A nanobody against a Streptomyces tetratricopeptide repeat protein

The target was a tetratricopeptide repeat protein from Streptomyces, possibly a single domain of it: MEGAIEVYRWQAEYDSWHAPALLARLLARHGRGAEAVEVVRAMNSAEDRIVDLLCELLAAEGRAGEGLAHLDALEARGTWEPWELFRLRARLLAACGRLDEAVEEARASSGSGGPYAAEEMARLLADAGRPEEAIAFLDSDRPEHRRTLGLLLIERGRAEEAVPLPRAPRSTTPPPEPEPGPGPAGHGDCPHF

The starting binder was a nanobody, numbered sequentially along its chain: DVQLVESGGGVVQPGGSLRLSCVASGYDYPADYMGWYRQAPGKEREKVAHIDYRDDIKYADSAKGRFTISRDESKNTVYLQMNSLRPEDTAAYYCRAFYPLISEFYWGQGTLVTVSS

A model of the two together, with the target as the first chain:
Amino acid sequence: MEGAIEVYRWQAEYDSWHAPALLARLLARHGRGAEAVEVVRAMNSAEDRIVDLLCELLAAEGRAGEGLAHLDALEARGTWEPWELFRLRARLLAACGRLDEAVEEARASSGSGGPYAAEEMARLLADAGRPEEAIAFLDSDRPEHRRTLGLLLIERGRAEEAVPLPRAPRSTTPPPEPEPGPGPAGHGDCPHF
Amino acid sequence: DVQLVESGGGVVQPGGSLRLSCVASGYDYPADYMGWYRQAPGKEREKVAHIDYRDDIKYADSAKGRFTISRDESKNTVYLQMNSLRPEDTAAYYCRAFYPLISEFYWGQGTLVTVSS
Repeated sequence: MEGAIEVYRWQAEYDSWHAPALLARLLARHGRGAEAVEVVRAMNSAEDRIVDLLCELLAAEGRAGEGLAHLDALEARGTWEPWELFRLRARLLAACGRLDEAVEEARASSGSGGPYAAEEMARLLADAGRPEEAIAFLDSDRPEHRRTLGLLLIERGRAEEAVPLPRAPRSTTPPPEPEPGPGPAGHGDCPHF
Repeated sequence: DVQLVESGGGVVQPGGSLRLSCVASGYDYPADYMGWYRQAPGKEREKVAHIDYRDDIKYADSAKGRFTISRDESKNTVYLQMNSLRPEDTAAYYCRAFYPLISEFYWGQGTLVTVSS
């Protein structure tokens, strides 16, 4: 274990992404989350996958406020999709007990959360023990929501309500899509939970 | 495990064309958001184009009018048709995908495009 961490640390000096990301995740898994944050910060990059990982690690370390400040700085640069910033902000807010602020932003008519805000909020609300609010964020008439809605209903013992939510027929356009999805590993889509 | 594999890169003369492909595998649901990025030597990675779950397409200014993104859901594949290529388009090109059910992004390992005479 310690030897593997040292090998990944050495490799991280020569690999701009894969080795540092593996090192950070290994450190975090073994209770060395503060070091994992340092590894990712030392990459000193605004690249979106690096920012995603940094926010994940900060939330897991109870340092969500630092993540929120980082996203504020990125917003000023204007290079990110609006929904990517909202997605990360919502996770950070949830991690520090401010989920209602994310809910208010997602419900605003101008919708800074983008095309995936409803699904993101539904997952965050369900993980926070607010499943009826999670379900209410989803619209069964929208094909892209049906899978998430069905999974939430089944998880809550409401499988009969999920039966009328079949997968939309596949088309040449996203987002209608078929089977299957891996369940997130409890919170596998976002470490903020 | 999700894997994105890019192909179609190569060496081409200025004004030429290439078509890049990115095949997604290893996850039972298709990605909803897919995009192309590129990184020239010594520069930061930049967005080139994306297609989202509503079929909304956006291009970087440098790509507008020359590049076309498209997708074939039956093959879990996204394409980038690159026409009127310029030396400035020389870069490693990367595919990126978002899987909303697990709320995760994935990257391919890249395919090299060289535009030179």

Nothing was measured at the bench; all structures and binding outcomes came from a model.

The first design made the substitution D55->Y in CDR2, where the aspartate only grazed the target's T173 and P174. Predicted binding was essentially unchanged. The tyrosine found no lasting partner, suggesting that this position contributed little, and the starting sequence remained the incumbent, the best design so far.

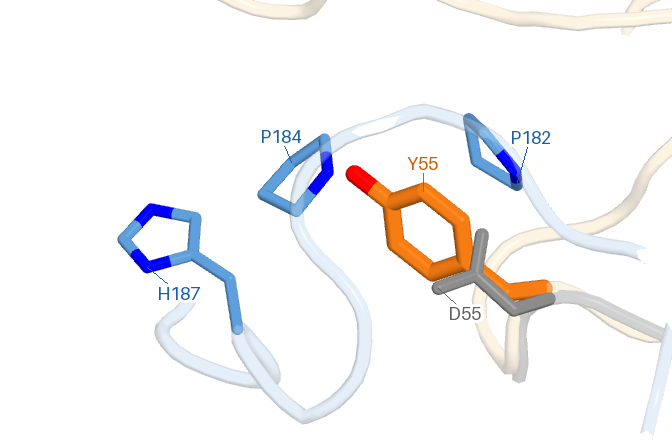
D55->Y near target P182, P184 and H187, with the old side chain in gray (overlaid on the new pose), the new one in orange and target residues in blue. Each close-up shows one of several predicted models, with close polar atoms joined by dashes; the text goes by what most predictions agree on, which may be fewer bonds.

In CDR1, D32->F replaced an aspartate that lay against the target's Y116. This design was much less likely to bind, by the model, and was dropped. No reliable placement emerged, so the cause was uncertain; a large nonpolar ring may have suited this partly charged surface poorly.

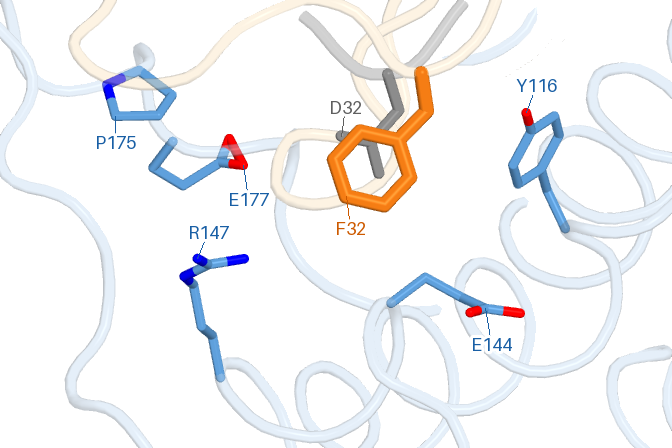
D32->F with target Y116, E144 and R147.

Y53->R changed a CDR2 tyrosine that rested on target P115, Y116 and E144 and hydrogen-bonded to R142. Predicted binding improved greatly, and the design became the incumbent. The arginine kept contact with Y116 and E144, formed a salt bridge with E119 and hydrogen-bonded to the backbone of P115, while its own backbone bonded to Y116. As the binder resettled, its S103 also gained a backbone hydrogen bond to target R87. A long, positive side chain probably suited this spot because it could lie along the surface and still reach an acidic partner.

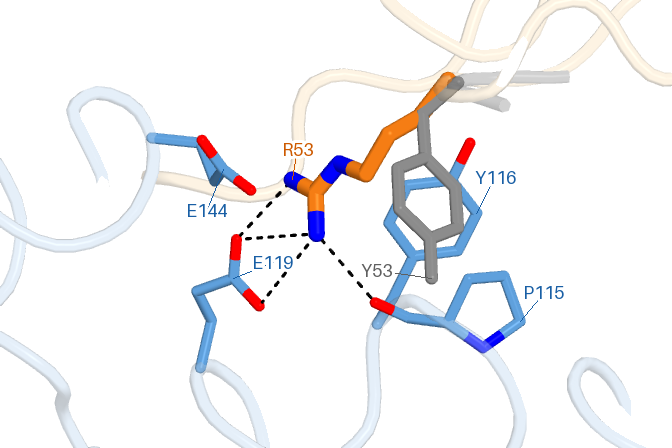
Y53->R with target P115, Y116, E119 and E144, the old binder overlaid on the new pose.

The next substitution, F105->W, enlarged a CDR3 ring that sat against the target's W83 and R87. The design scored far below the incumbent. The tryptophan touched W83 and E84 but no longer R87, and the binder's R53 lost its bond to the backbone of target P115. The extra bulk seemed to have displaced the binder enough to disturb a contact made by another loop.

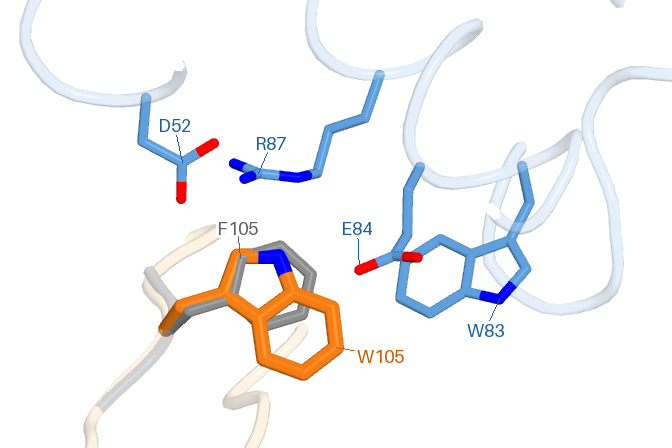
F105->W with target W83, E84 and R87, the old binder overlaid on the new pose.

R53->G removed the CDR2 side chain that engaged target P115, Y116, E119 and E144. The resulting nanobody was predicted to bind far more weakly and was discarded. Only the backbone hydrogen bond to Y116 survived, implying that the value of this position lay mainly in its side chain, although glycine may also have loosened the loop.

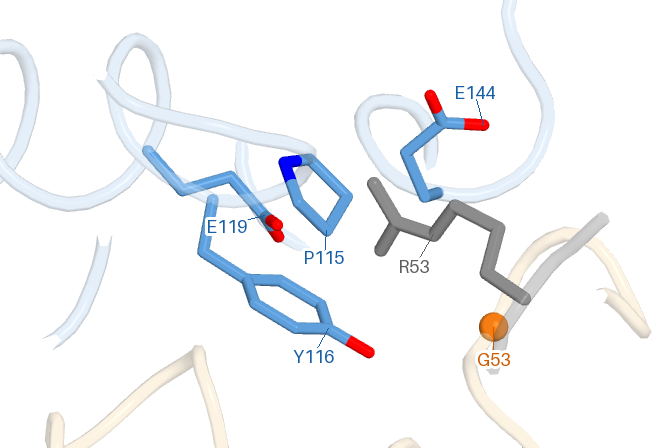
R53->G with target P115, Y116, E119 and E144.

Two CDR3 substitutions, F98->W and P100->R, were made together. The phenylalanine had nestled among target W83, R87 and Y116, and the proline against Y116 and E119. Predicted binding was sharply reduced, and the model could not place the variant with confidence. Both replacements were larger, which made crowding plausible, but their effects could not be separated.

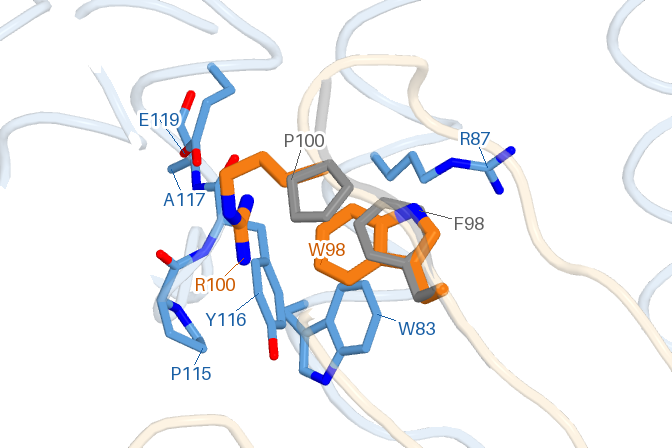
F98->W and P100->R, overlaid on the earlier pose, with target W83, R87, Y116 and E119.

F98->I altered that phenylalanine alone, at its site among target W83, R87 and Y116. By the model, the design was far less likely to bind than the incumbent. It gave no dependable complex to inspect. Since isoleucine is also hydrophobic, the site probably required something more specific, such as a flat aromatic face to set against neighboring rings and an arginine.

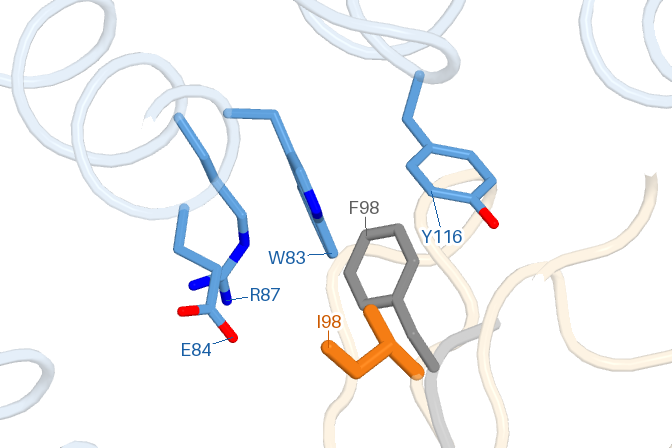
F98->I, overlaid on the earlier pose, with target W83, E84, R87 and Y116.

With P100->D, an acid took the place of the proline touching target Y116 and E119. This design scored far below the incumbent. The aspartate stayed against Y116 and hydrogen-bonded to H145, but lost contact with E119. In the altered pose, the binder's R53 lost its hydrogen bonds to P115 and Y116, and its D32 came near the like-charged target E144. New polar contacts with target E84 evidently did not compensate. A negative charge was probably unwelcome so close to E119.

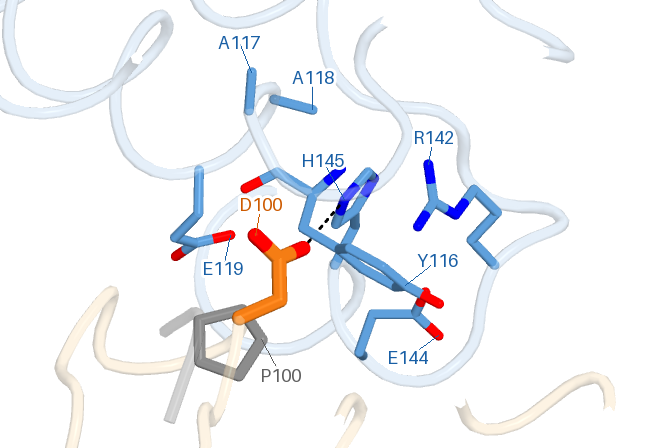
P100->D with target Y116, E119, E144 and H145.

Another CDR3 pair combined R96->H with F98->L. The arginine had formed salt bridges with target D48 and E84, while the phenylalanine contacted W83, R87 and Y116. Predicted binding was greatly reduced, and no trustworthy pose was found. Histidine, shorter and mostly neutral, would be a poor partner for the acids, and leucine lacked the aromatic ring. Either change could have been responsible.

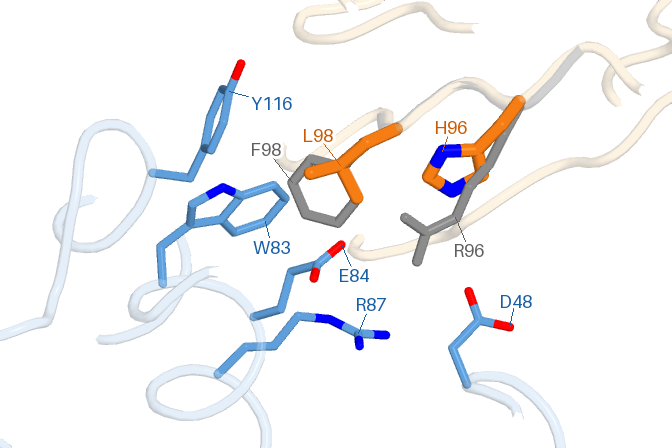
R96->H and F98->L, overlaid on the earlier pose, with target D48, W83, E84, R87 and Y116.

S103->W exchanged a CDR3 serine whose backbone hydrogen-bonded to target R87 and R91 and whose side chain bonded to both arginines and to E120. The model rated this design much less likely to bind, and it was set aside. Its placement was too uncertain to interpret. A small hydroxyl can both donate and accept hydrogen bonds in a tight cluster of charges, a role that a bulky indole presumably could not fill.

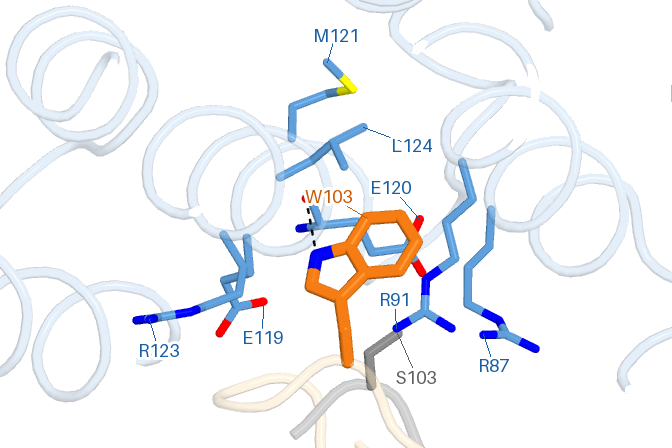
S103->W with target R87, R91 and E120.

The following design paired Y33->D in CDR1 with R54->E in CDR2. The tyrosine had leaned on target W83 and Y116, bonding to the latter through its backbone, and the arginine had sat near the similarly positive target R142. Predicted binding improved, and the pair was carried into a new incumbent. D33 still touched both aromatic residues and hydrogen-bonded to Y116, while E54 formed a salt bridge with R142. The binder's framework K47 also gained a salt bridge with target E84. Turning repulsion into attraction at position 54 was an appealing explanation, but neither substitution was tried alone.

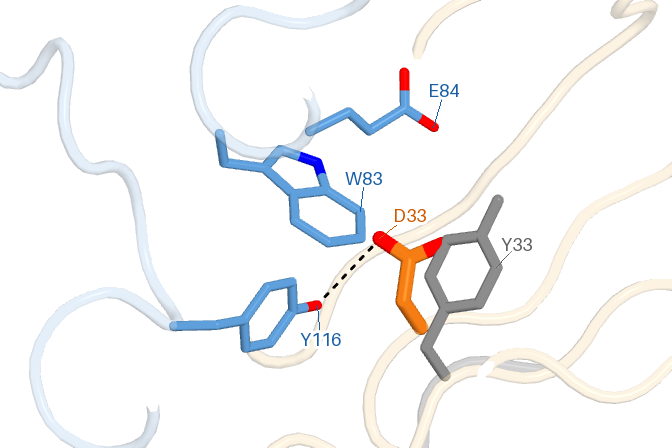
Y33->D with target W83, E84 and Y116.

E104->Q neutralized a CDR3 glutamate that only brushed the target's R87. The design scored level with the incumbent and was not adopted. The glutamine stayed at the fringe, near target R87, R91 and P178, so the charge apparently mattered little. New contacts between the binder's Y27 and target P175 and P176 brought no evident benefit.

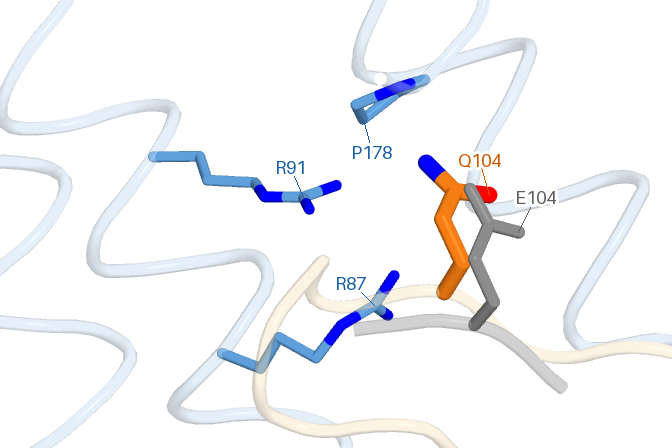
E104->Q with target R87, R91 and P178.

In CDR1, G26->P replaced a glycine whose backbone hydrogen-bonded to target T172. Predicted binding stayed about the same, and the glycine was retained. The proline made no persistent contact, which suggested that the bond to this proline-rich and probably mobile stretch of the target was dispensable.

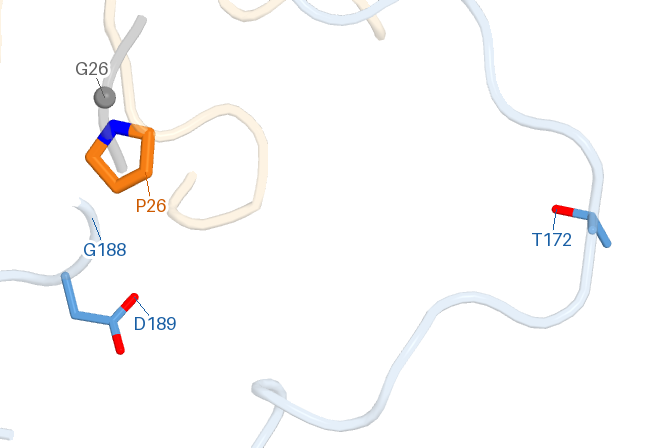
G26->P with target T172, G188 and D189.

Y29->A trimmed a CDR1 tyrosine that, in the incumbent, lay against target A168 and P169. The model found this design about as likely to bind, so the incumbent stood. The alanine only skimmed target R147. The ring had changed partners between poses, and it was probably not an anchor.

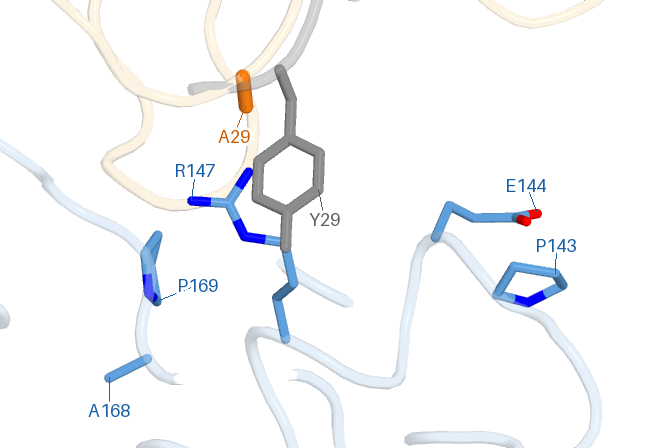
Y29->A with target R147, A168 and P169.

P100->A returned to the CDR3 proline beside target Y116 and E119. This design was predicted to bind more tightly and became the incumbent. The alanine touched the same residues in a somewhat adjusted pose, so the contacts did not explain the gain. A small, uncharged residue may have preserved the fit while freeing the backbone from proline's constraint, without the charge that aspartate had introduced.

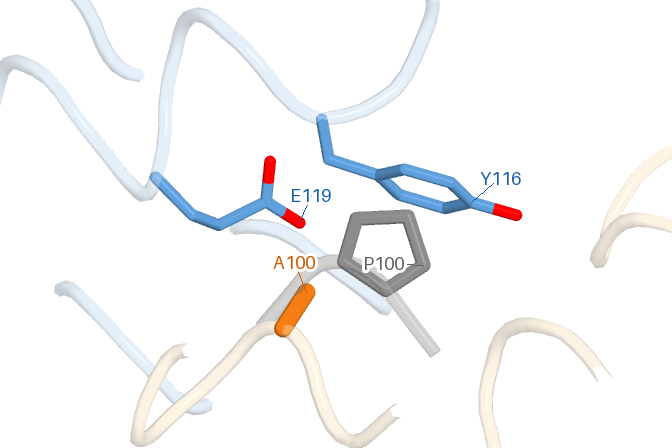
P100->A with target Y116 and E119.

D56->S in CDR2 was then combined with E104->Q in CDR3. The aspartate had no regular partner on the target, and the glutamate now lay near the like-charged target D52. Predicted binding was effectively unchanged, and neither substitution was kept. The serine remained unengaged and the glutamine made only glancing contact with target R87, so any repulsion relieved was probably minor.

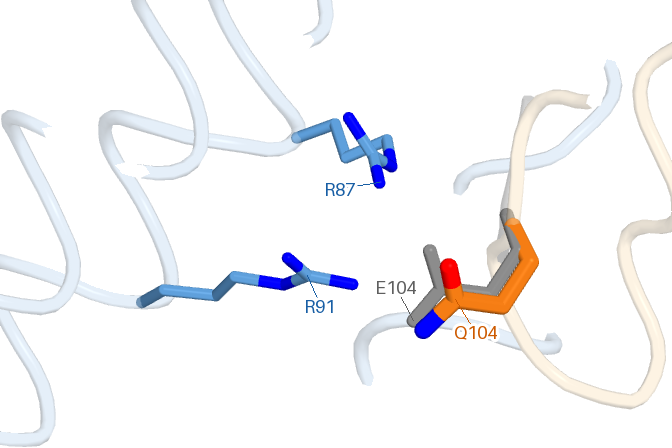
E104->Q with target R87 and R91.

R53->K and E54->V changed neighboring CDR2 residues. The arginine had engaged target P115, Y116, E119 and E144, with the positive R142 and R147 nearby, and the glutamate had paired with R142 while lying close to E144. The design scored below the incumbent. Lysine reproduced the arginine's main contacts, including the salt bridge with E119, whereas valine held no target contact. The lost bridge to R142 was the most visible cause, though a cost from the lysine could not be excluded.

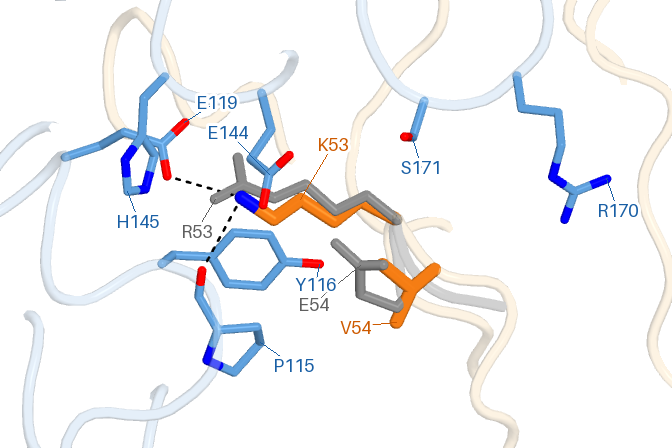
R53->K and E54->V with target P115, Y116, E119 and E144.

The best design overall carried Y33->D, Y53->R, R54->E and P100->A. It had a confidently modelled interface and was predicted to bind far more tightly than the starting nanobody: DVQLVESGGGVVQPGGSLRLSCVASGYDYPADDMGWYRQAPGKEREKVAHIDREDDIKYADSAKGRFTISRDESKNTVYLQMNSLRPEDTAAYYCRAFYALISEFYWGQGTLVTVSS

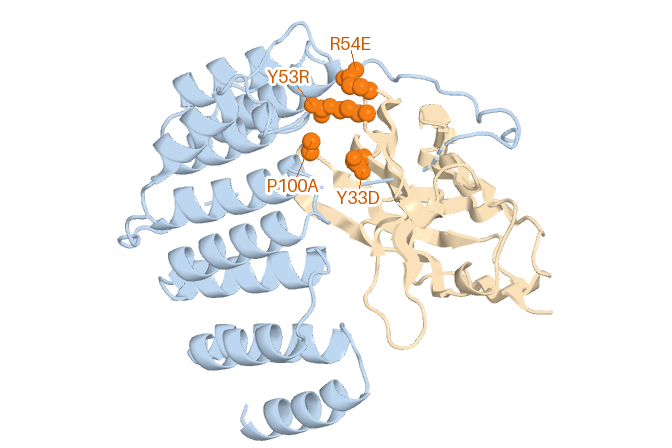
The final complex, with the target in pale blue, the binder in pale orange and the side chains that differed from the start as orange spheres.

Taken together, the predictions favored a binder that surrounded the target's W83 and Y116 and matched the charges around them. In CDR3, this meant phenylalanines at 98 and 105 against target W83 and R87, a small uncharged residue at 100, and a serine at 103 bonding to target R87, R91 and E120. In CDR2, it meant an arginine at 53 reaching target E119 and the backbone of P115, with an acid at 54 facing target R142. In CDR1, D32 and D33 both lay against target Y116, and D32 paired with target R147, although the benefits of D33 and E54 were only ever assessed together.

The binder's R96, bridging target D48 and E84, appeared worth keeping but was never changed alone. Its L101, against target R147, T148 and L151, and its framework R45, K47 and W107 also made contacts whose importance went untested. Substitutions at binder positions 26, 29, 55, 56 and 104 made little predicted difference. The changes to avoid, by the model, were added bulk at 32, 103 or 105, an aliphatic residue in place of the ring at 98, an acid at 100 and removal of the side chain at 53.